Side-chain replacements in a minibinder designed against a Hymenobacter acyl-CoA thioesterase

Target, the acyl-CoA thioesterase from Hymenobacter: MSESASASFRFARLLTVVEADIDELNHVNNVQYVRFVQDTAAAHWQAAFPAGEREQYIWVVLEHRVRYHKPAFLGEELRCTTWIGEVRGAQSQRFVRIERAADGVLLCEAETQWVLLDPSTQRPKRVTPEVEQRLRVAKW

Starting binder, 67 residues: RLEKYKKAEPTLEFQGNKVILDIRLTGKNVPPRTIRYIFESDNKEILDKFPDVAYELYLETLEKIKQ

The predicted pose of the binder on its target:
């Protein structure tokens, strides 16, 4: 049997913490980590599907589990990595890690359950093998 | 993708090192949904700020359903 189809490449992007990300306590606003998680997922989705194809799909969040470890500060470069876990029915599990690029320290990690919806009925519809494969092979 | 919902109702729960925010979304001709956020930290200083994080996310959700 070939290697498991559930294996997923890791998609990564870099960001630099700017003043808009910082709260009055001089570290990254904790809500901003949720935004970083969402933006990283969006970047991966956009890498996996061209703009003309993306309109056929509506993904909604069922659950974000976000574990916070350490603060980040103005000017730091963060490496945000994401990959796909289990795909079952209409749901896709996604992981995100946010690390300080300079030293590899884990700052935040998340597990998100996404649900694919039928645009016309707004009800869950099955994630096809084609969609799953595209999500698993997209990387950067 | 919240534009079809008209109402967002938050519920906040505390469980040790976790804070759980549920946002129930309802609207006309759209199935109700709940978005769950589970914020977790072993760092007490961070944990103490989760209610503020939850409130800000709730306000962002309210803003999105107005659009």
């Amino acid at each position: 049997m070939s290697e498991s189809a559930s294996a997923s490449f890791r998609f990564a992007r870099l960001l630099t913490v700017v003043e808009a990300d910082i709260d009055e306590l001089n570290h990254v606003n904790n809500v901003q980590y949720v935004r970083f998680v969402q933006d990283t997922a969006a970047a991966h989705w956009q890498a996996a599907f061209p703009a003309g194809e993306r309109e056929q799909y509506i993904w909604v969040v069922l659950e974000h589990r976000v574990r916070y470890h350490k603060p980040a500060f103005l000017g730091e470069e963060l490496r945000c990595t994401t990959w796909i876990g289990e795909v079952r029915g209409a749901q896709s599990q996604r992981f995100v890690r946010i690390e300080r690029a300079a030293d590899g320290v884990l700052l935040c990690e998340a597990e998100t359950q996404w649900v694919l919806l039928d645009p016309s009925t707004q009800r869950p519809k099955r994630v096809t093998p084609e969609v799953e494969q595209r999500l698993r092979v997209a990387k950067w | 993708r919240l534009e079809k919902y008209k109402k967002a109702e938050p519920t906040l729960e505390f469980q040790g090192n976790k804070v759980i925010l549920d946002i129930r979304l309802t609207g006309k001709n759209v199935p109700p949904r709940t978005i769950r956020y589970i914020f977790e930290s072993d760092n007490k200083e961070i944990l103490d700020k989760f209610p503020d994080v939850a409130y800000e996310l709730y306000l962002e959700t309210l803003e999105k359903i107005k659009q």

The site centred on the target strand from Val60 to His69, flanked by a helix carrying Asn30, Val31, Val34 and Arg35. In the starting model, the binder's third strand paired with the target strand through backbone hydrogen bonds from Arg36, Ile38 and Glu40, and Glu40 also formed a salt bridge with target Arg67. The binder's helix laid Ile46 and Phe50 against target Tyr68, set Val53 and Leu57 against the target helix, and paired Glu56 and Glu60 with target Arg35.

All structures and effects on binding described here were computed, and none was measured. Each step was made on the incumbent, the best design up to that point, and compared with it.

The first step put proline in place of Asp42, in the loop after the binder's third strand, and was predicted to diminish binding. Both residues only grazed target Tyr68, and a new contact between binder Ile35 and target Val61 did not explain the decline. Proline may have constrained the loop unfavorably. Asp42 stayed.

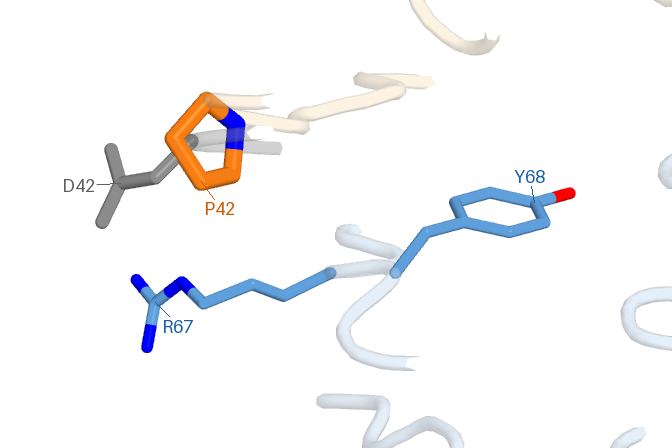
Proline in place of Asp42 near target Arg67 and Tyr68, with the old side chain gray, the new one orange and target residues blue. Dashes in these pictures mark polar contacts in a single prediction; the discussion ignores those that don't recur across predictions.

With leucine in place of Val53, in the binder's helix, the design was predicted to bind more weakly. Valine rested against target Asn30 and Val31; leucine kept both contacts and also reached Tyr68. The extra reach brought no benefit, suggesting that the smaller side chain fitted this space better, and valine was retained.

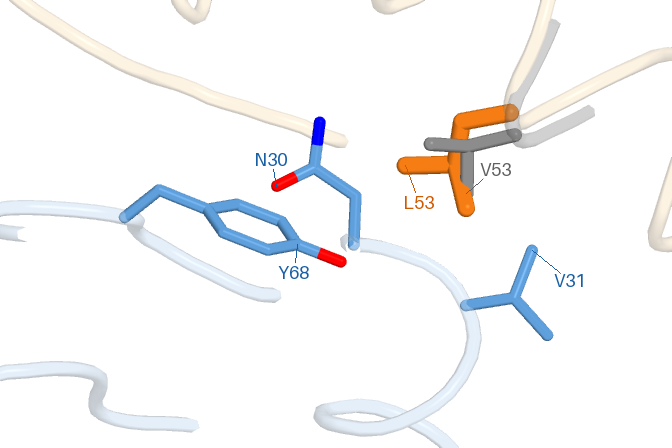
Leucine in place of Val53, with target Asn30, Val31 and Tyr68.

Tyrosine in place of Ile38, in the third strand, together with tryptophan in place of Phe50, in the helix, was predicted to diminish binding severely. Ile38 had lain against target Glu63 and Arg65 while its backbone bonded to His64 and Val66, and Phe50 had met Tyr68. The variant could not be placed reliably on the target. Either larger ring might have disrupted the fit, and both were discarded.

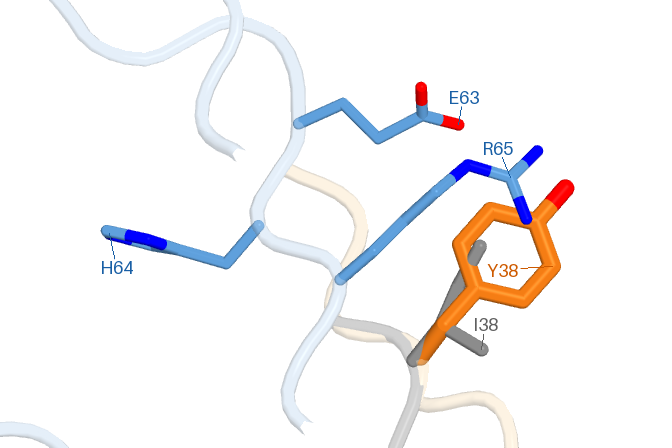
Tyrosine in place of Ile38, with target Glu63, His64 and Arg65.

Arginine in place of loop residue Asn43, combined with valine in place of helix residue Leu57, was predicted to bind much more weakly. Arg43 made a hydrogen bond to the backbone of target His69, which asparagine had only brushed. Val57, however, scarcely reached target Val31, whereas leucine had packed against Val31 and Val34. Lost hydrophobic contact was a plausible cause, although the replacements were not separated. Neither was kept.

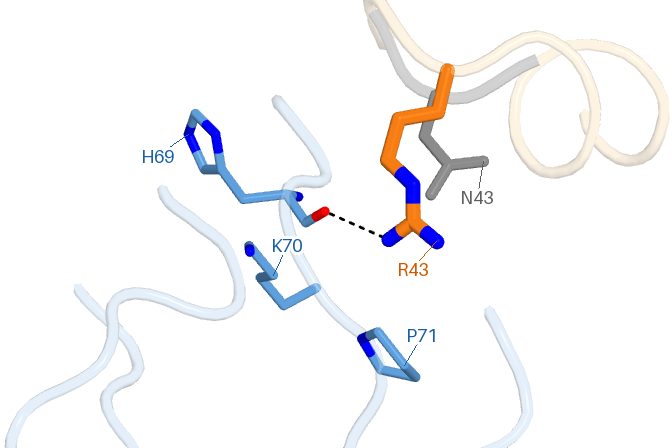
Arginine in place of Asn43, with target His69, Lys70 and Pro71.

Serine in place of Arg33, in the third strand, left predicted binding about the same. Arginine had contacted target Leu117 and hydrogen-bonded to the backbone of Gln122. Serine made no lasting contact, but binder Lys4 picked up a hydrogen bond to Gln122. The arginine's contacts thus appeared dispensable or replaceable, and the incumbent stood.

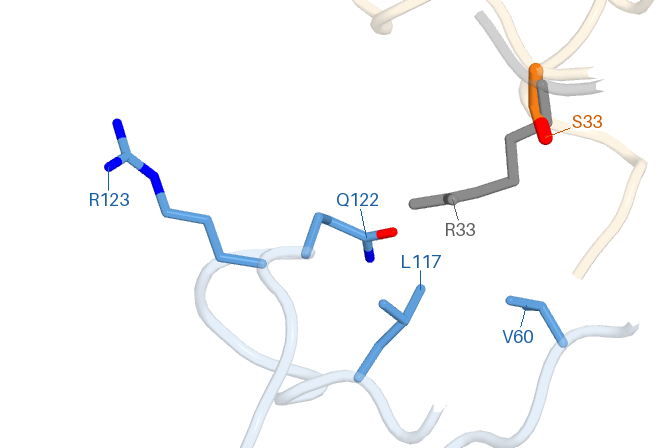
Serine in place of Arg33, with target Val60, Leu117, Gln122 and Arg123.

Lysine in place of Phe39, in the same strand, was predicted to diminish binding greatly. The phenylalanine ring had rested on target Tyr68, whereas lysine found no stable partner and the binder adopted a different pose. A flexible, charged side chain was probably a poor substitute in these nonpolar surroundings, and it was rejected.

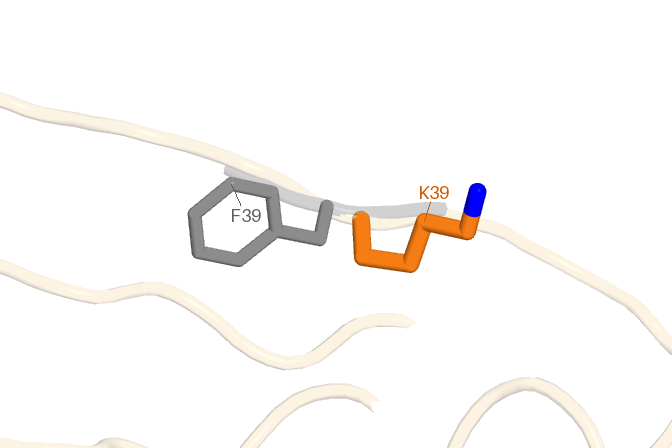
Lysine in place of Phe39, with the old binder laid onto the new pose and no target residue near enough to draw.

Two helix replacements, arginine in place of Lys49 and isoleucine in place of Leu57, were together predicted to boost binding. Arg49, like lysine, preserved a positive charge and only skimmed target Leu25 and Asn30. Ile57 packed against target Val31 but lacked leucine's contact with Val34. The contacts did not explain the gain, and neither replacement could be credited alone. This design became the incumbent.

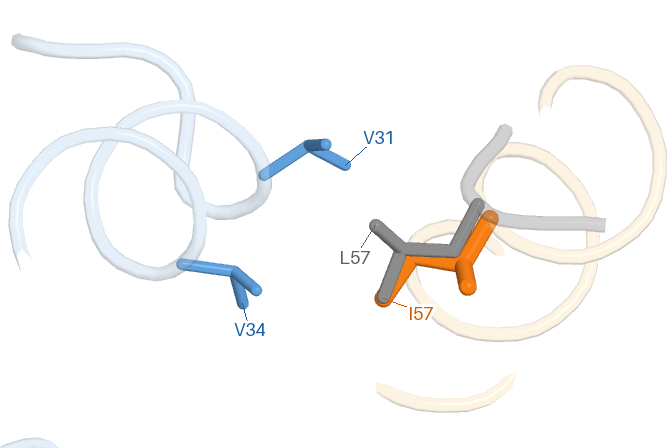
Isoleucine in place of Leu57, with target Val31 and Val34.

Isoleucine in place of the newly introduced Arg49 gave a design predicted to bind more weakly. It packed against target Asn30, which arginine had hardly reached, and binder Ile35 gained contact with target Val61. Closer packing was therefore not enough; this polar edge of the site may have preferred a long, positively charged side chain. Arg49 remained.

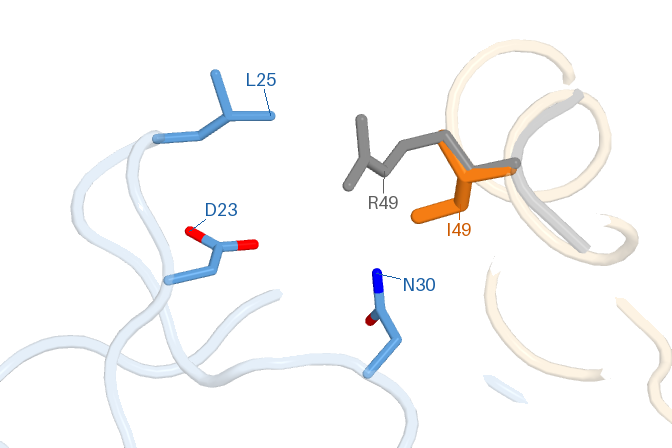
Isoleucine in place of Arg49, with target Asp23, Leu25 and Asn30.

Tyrosine in place of helix residue Phe50 was predicted to diminish binding. Phenylalanine had packed against target Tyr68, but tyrosine made only glancing contact with Tyr68 and Val66. Binder Ser41 also lost its hydrogen bond to the Tyr68 backbone, although binder Phe39 gained contact with Val66. The added hydroxyl apparently disturbed a close nonpolar fit, and phenylalanine was kept.

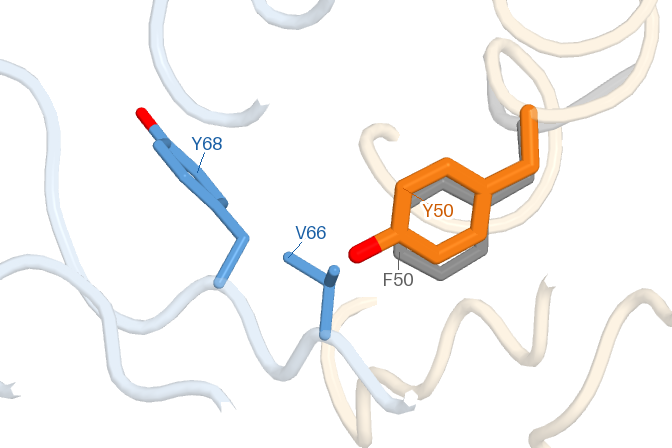
Tyrosine in place of Phe50, with target Val66 and Tyr68.

With proline in place of Phe39, the design was predicted to bind far more weakly. As with lysine, the contact with target Tyr68 vanished and the pose changed. Proline removed the aromatic ring and also lacked a backbone amide hydrogen, so it may have distorted the pairing strand as well. The incumbent was unchanged.

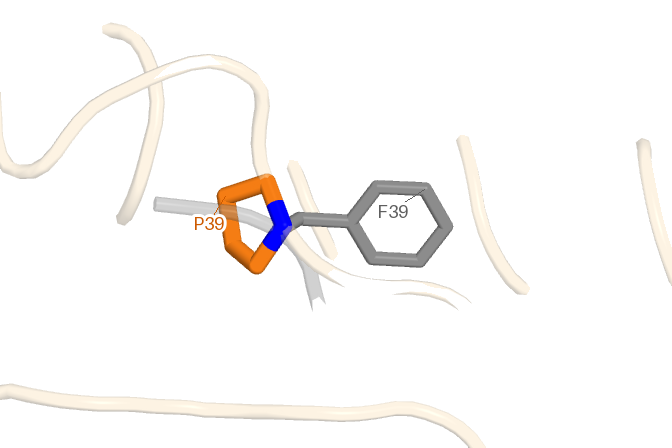
Proline in place of Phe39, with the old binder superposed on the new pose and no target residue within drawing range.

Lysine in place of Thr34, early in the third strand, produced a design predicted to bind more tightly. Threonine had lightly touched target Leu62, and lysine touched Val61 and Leu62 just as lightly. Such marginal contacts did not account for the improvement, though a longer-range electrostatic effect was conceivable. Lys34 joined Arg49 and Ile57 in the new incumbent.

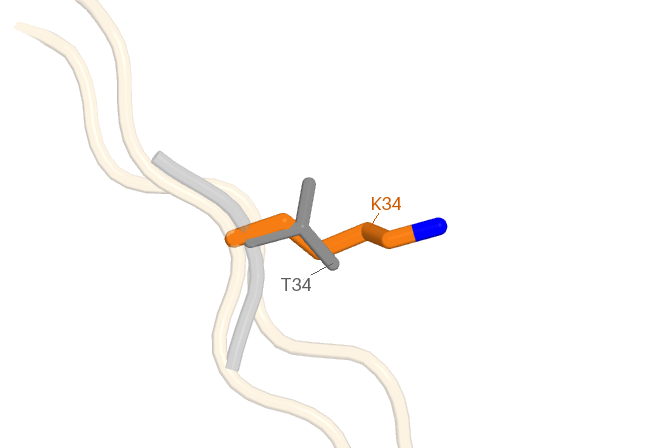
Lysine in place of Thr34, with no target residue near enough to show.

Threonine in place of Glu9, in the first strand, and lysine in place of Gly27, in a loop, together had little effect on predicted binding. Neither position engaged the target before or after, which probably explained the tolerance for altered charge. The pair was not carried forward.

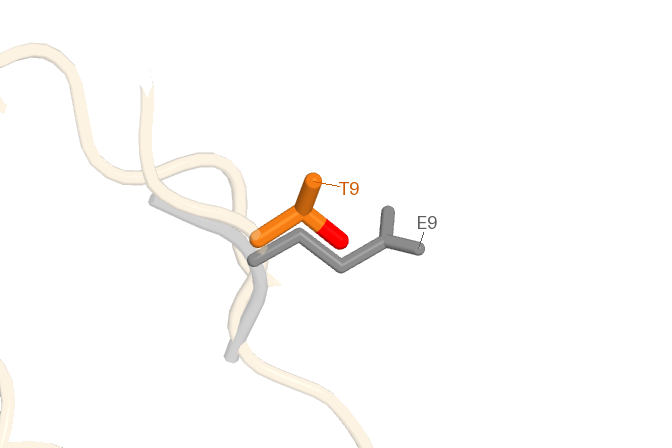
Threonine in place of Glu9, with no target residue in drawing range.

Threonine restored in place of Lys34, along with aspartate in place of loop residue Asn43, was predicted to diminish binding. Position 34 lost its faint contact with target Val61, position 43 had no persistent contact in either form, and binder Glu56 lost its salt bridge to target Arg35. The decline agreed with the earlier benefit of lysine, but a contribution from aspartate could not be excluded. Lys34 and Asn43 stayed.

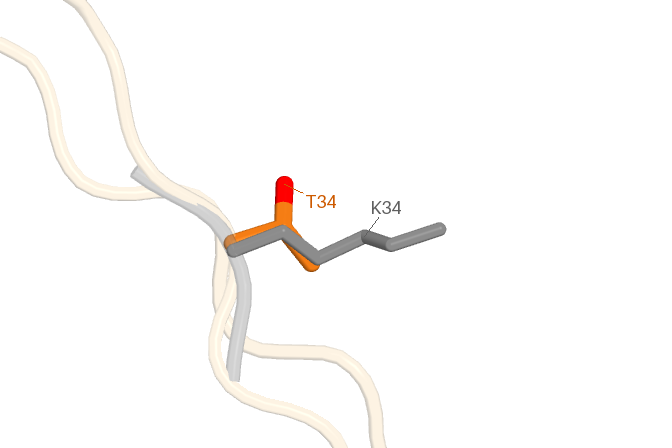
Threonine in place of Lys34, with no target residue close enough to appear.

Predicted binding was essentially unchanged by proline in place of Phe14, in the first strand. Neither residue had a lasting contact with the target. This outcome said little about whether the binder would still fold as well, and Phe14 was retained.

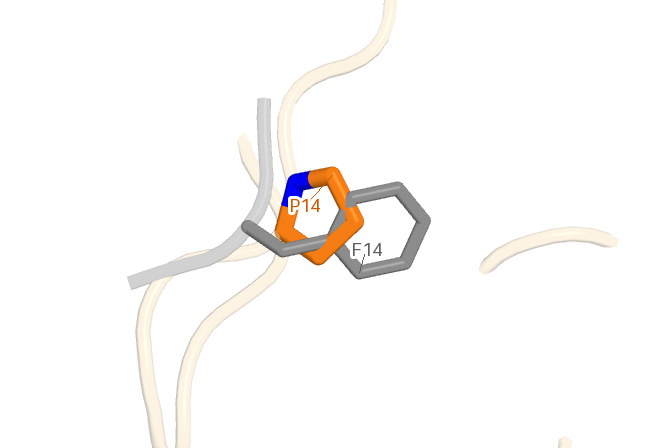
Proline in place of Phe14, with no target residue near enough to draw.

Lysine in place of Tyr55, in the helix, made no appreciable difference to predicted binding. Neither side chain engaged the target. The neighboring Glu56 lost its salt bridge to target Arg35, suggesting that this bridge could be given up at little cost. The incumbent stood.

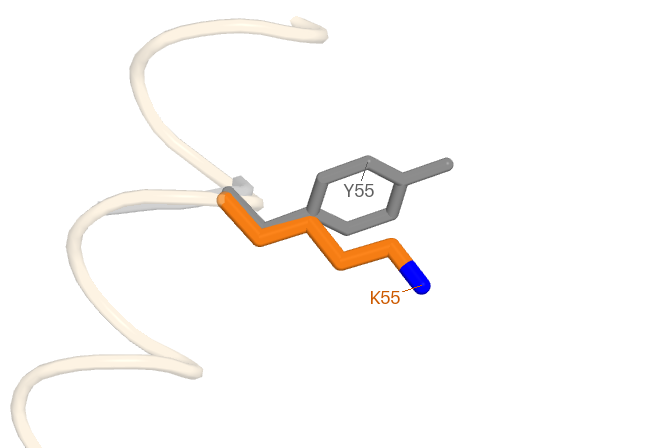
Lysine in place of Tyr55, with no target residue close enough to show.

Serine in place of Glu3, in the binder's amino-terminal loop, was predicted to be about neutral for binding. Neither residue held a contact with the target, so removing the charge cost no direct interaction. The replacement was not adopted.

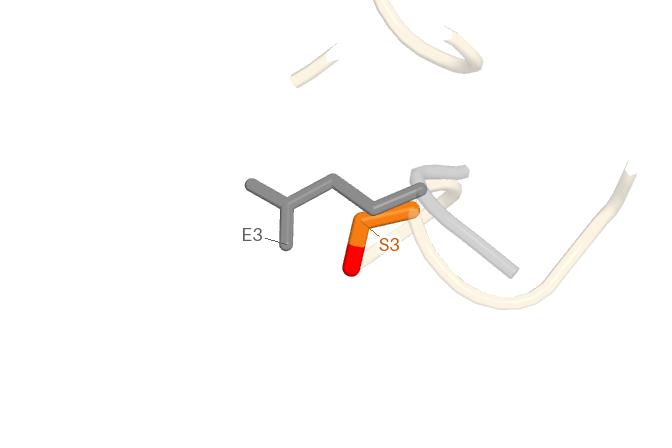
Serine in place of Glu3, with no target residue within drawing range.

Glutamine in place of Tyr37, in the third strand, was predicted to diminish binding sharply. Both residues lay against target His64, and the Glu56 bridge to target Arg35 was lost. Because that bridge had disappeared harmlessly with Lys55, the likelier cause was the exchange of a broad aromatic face for a narrow, polar side chain. Tyr37 was kept.

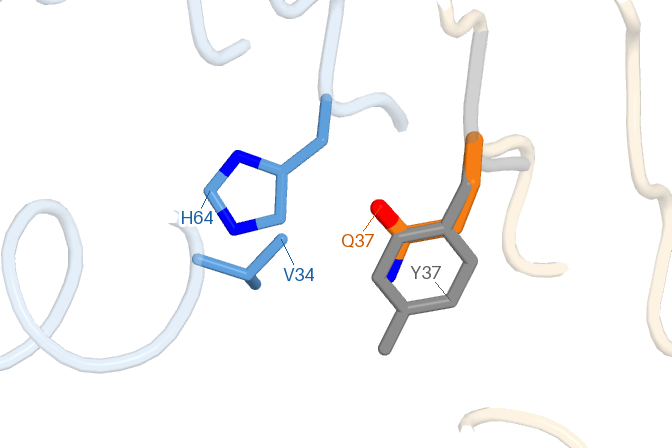
Glutamine in place of Tyr37, with target Val34 and His64.

Isoleucine in place of strand residue Phe39, with tryptophan in place of helix residue Val53, was predicted to bind much more weakly. Ile39 packed against target Tyr68, whereas phenylalanine in this incumbent only brushed Val34, Val66 and Tyr68. Trp53 kept valine's contact with target Asn30 but lost Val31. Binder Asn43 gained a hydrogen bond to the target His69 backbone, binder Ile46 reached target Lys70, and the Glu56 salt bridge broke. Both positions had resisted earlier replacements, so either could have been responsible, and both were left as before.

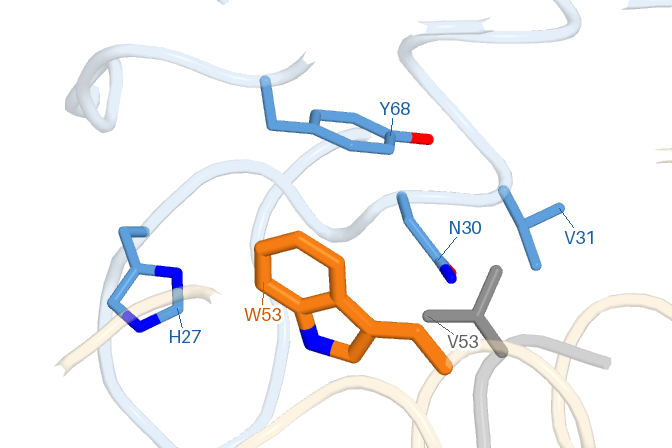
Tryptophan in place of Val53, with target His27, Asn30, Val31 and Tyr68.

Tyrosine in place of Phe50, now in the incumbent carrying Lys34, was predicted to diminish binding greatly. The ring again slipped to marginal contact with target Val66 and Tyr68, and binder Ser41 again lost its hydrogen bond to the Tyr68 backbone. Binder Glu40 gained contact with target Arg65. The repeated pattern supported a poor fit for the hydroxyl, though it did not explain the larger penalty. Phe50 stayed.

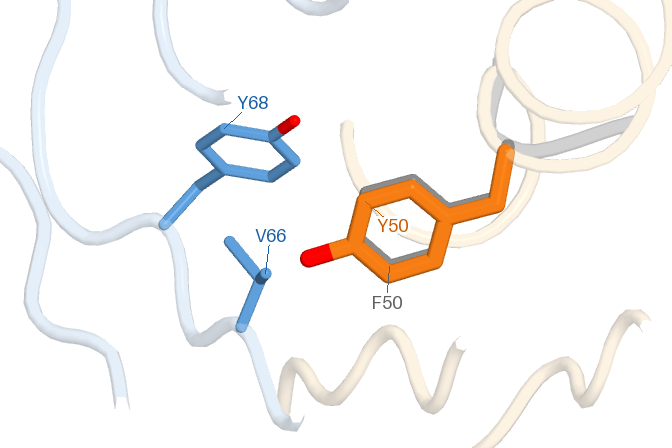
Tyrosine in place of Phe50 in the Lys34 design, with target Val66 and Tyr68.

The best design overall carried Lys34, Arg49 and Ile57. It was predicted to bind more tightly than the starting binder, and its interface was modelled with confidence.

Final binder: RLEKYKKAEPTLEFQGNKVILDIRLTGKNVPPRKIRYIFESDNKEILDRFPDVAYEIYLETLEKIKQ

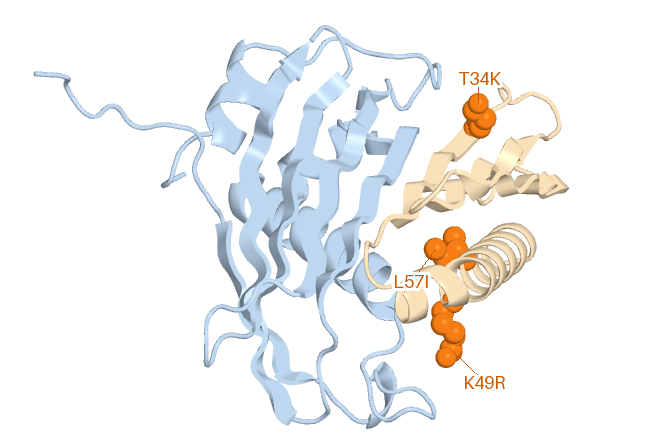
The whole final complex, with the target pale blue, the binder pale orange and side chains differing from the start as orange spheres.

Against this target, the predictions favored a binder strand paired with target Leu62, His64, Val66 and Tyr68 through the backbone of positions 36, 38 and 40. Along it, they favored an aromatic residue at 37 against target His64 and phenylalanine at 39, even though that ring's direct contacts were light by the end. Ile38 and the Glu40 bridge to target Arg67 persisted but were never varied alone. From the helix, the preferred arrangement was Ile46 and a hydroxyl-free Phe50 against target Tyr68, with Ser41 bonded to that residue's backbone, and a compact valine at 53 against target Asn30 and Val31. Leucine and isoleucine both served at 57, whereas valine may have been too short. Glu56 and Glu60 faced target Arg35, although the Glu56 bridge seemed expendable. At the margins, lysine was favored over threonine at 34, and arginine over isoleucine at 49.

The predictions disfavored proline at 39 or 42, lysine at 39, glutamine at 37 and added bulk at 50 or 53. Replacements away from the interface changed little, and additional contacts did not by themselves improve predicted binding.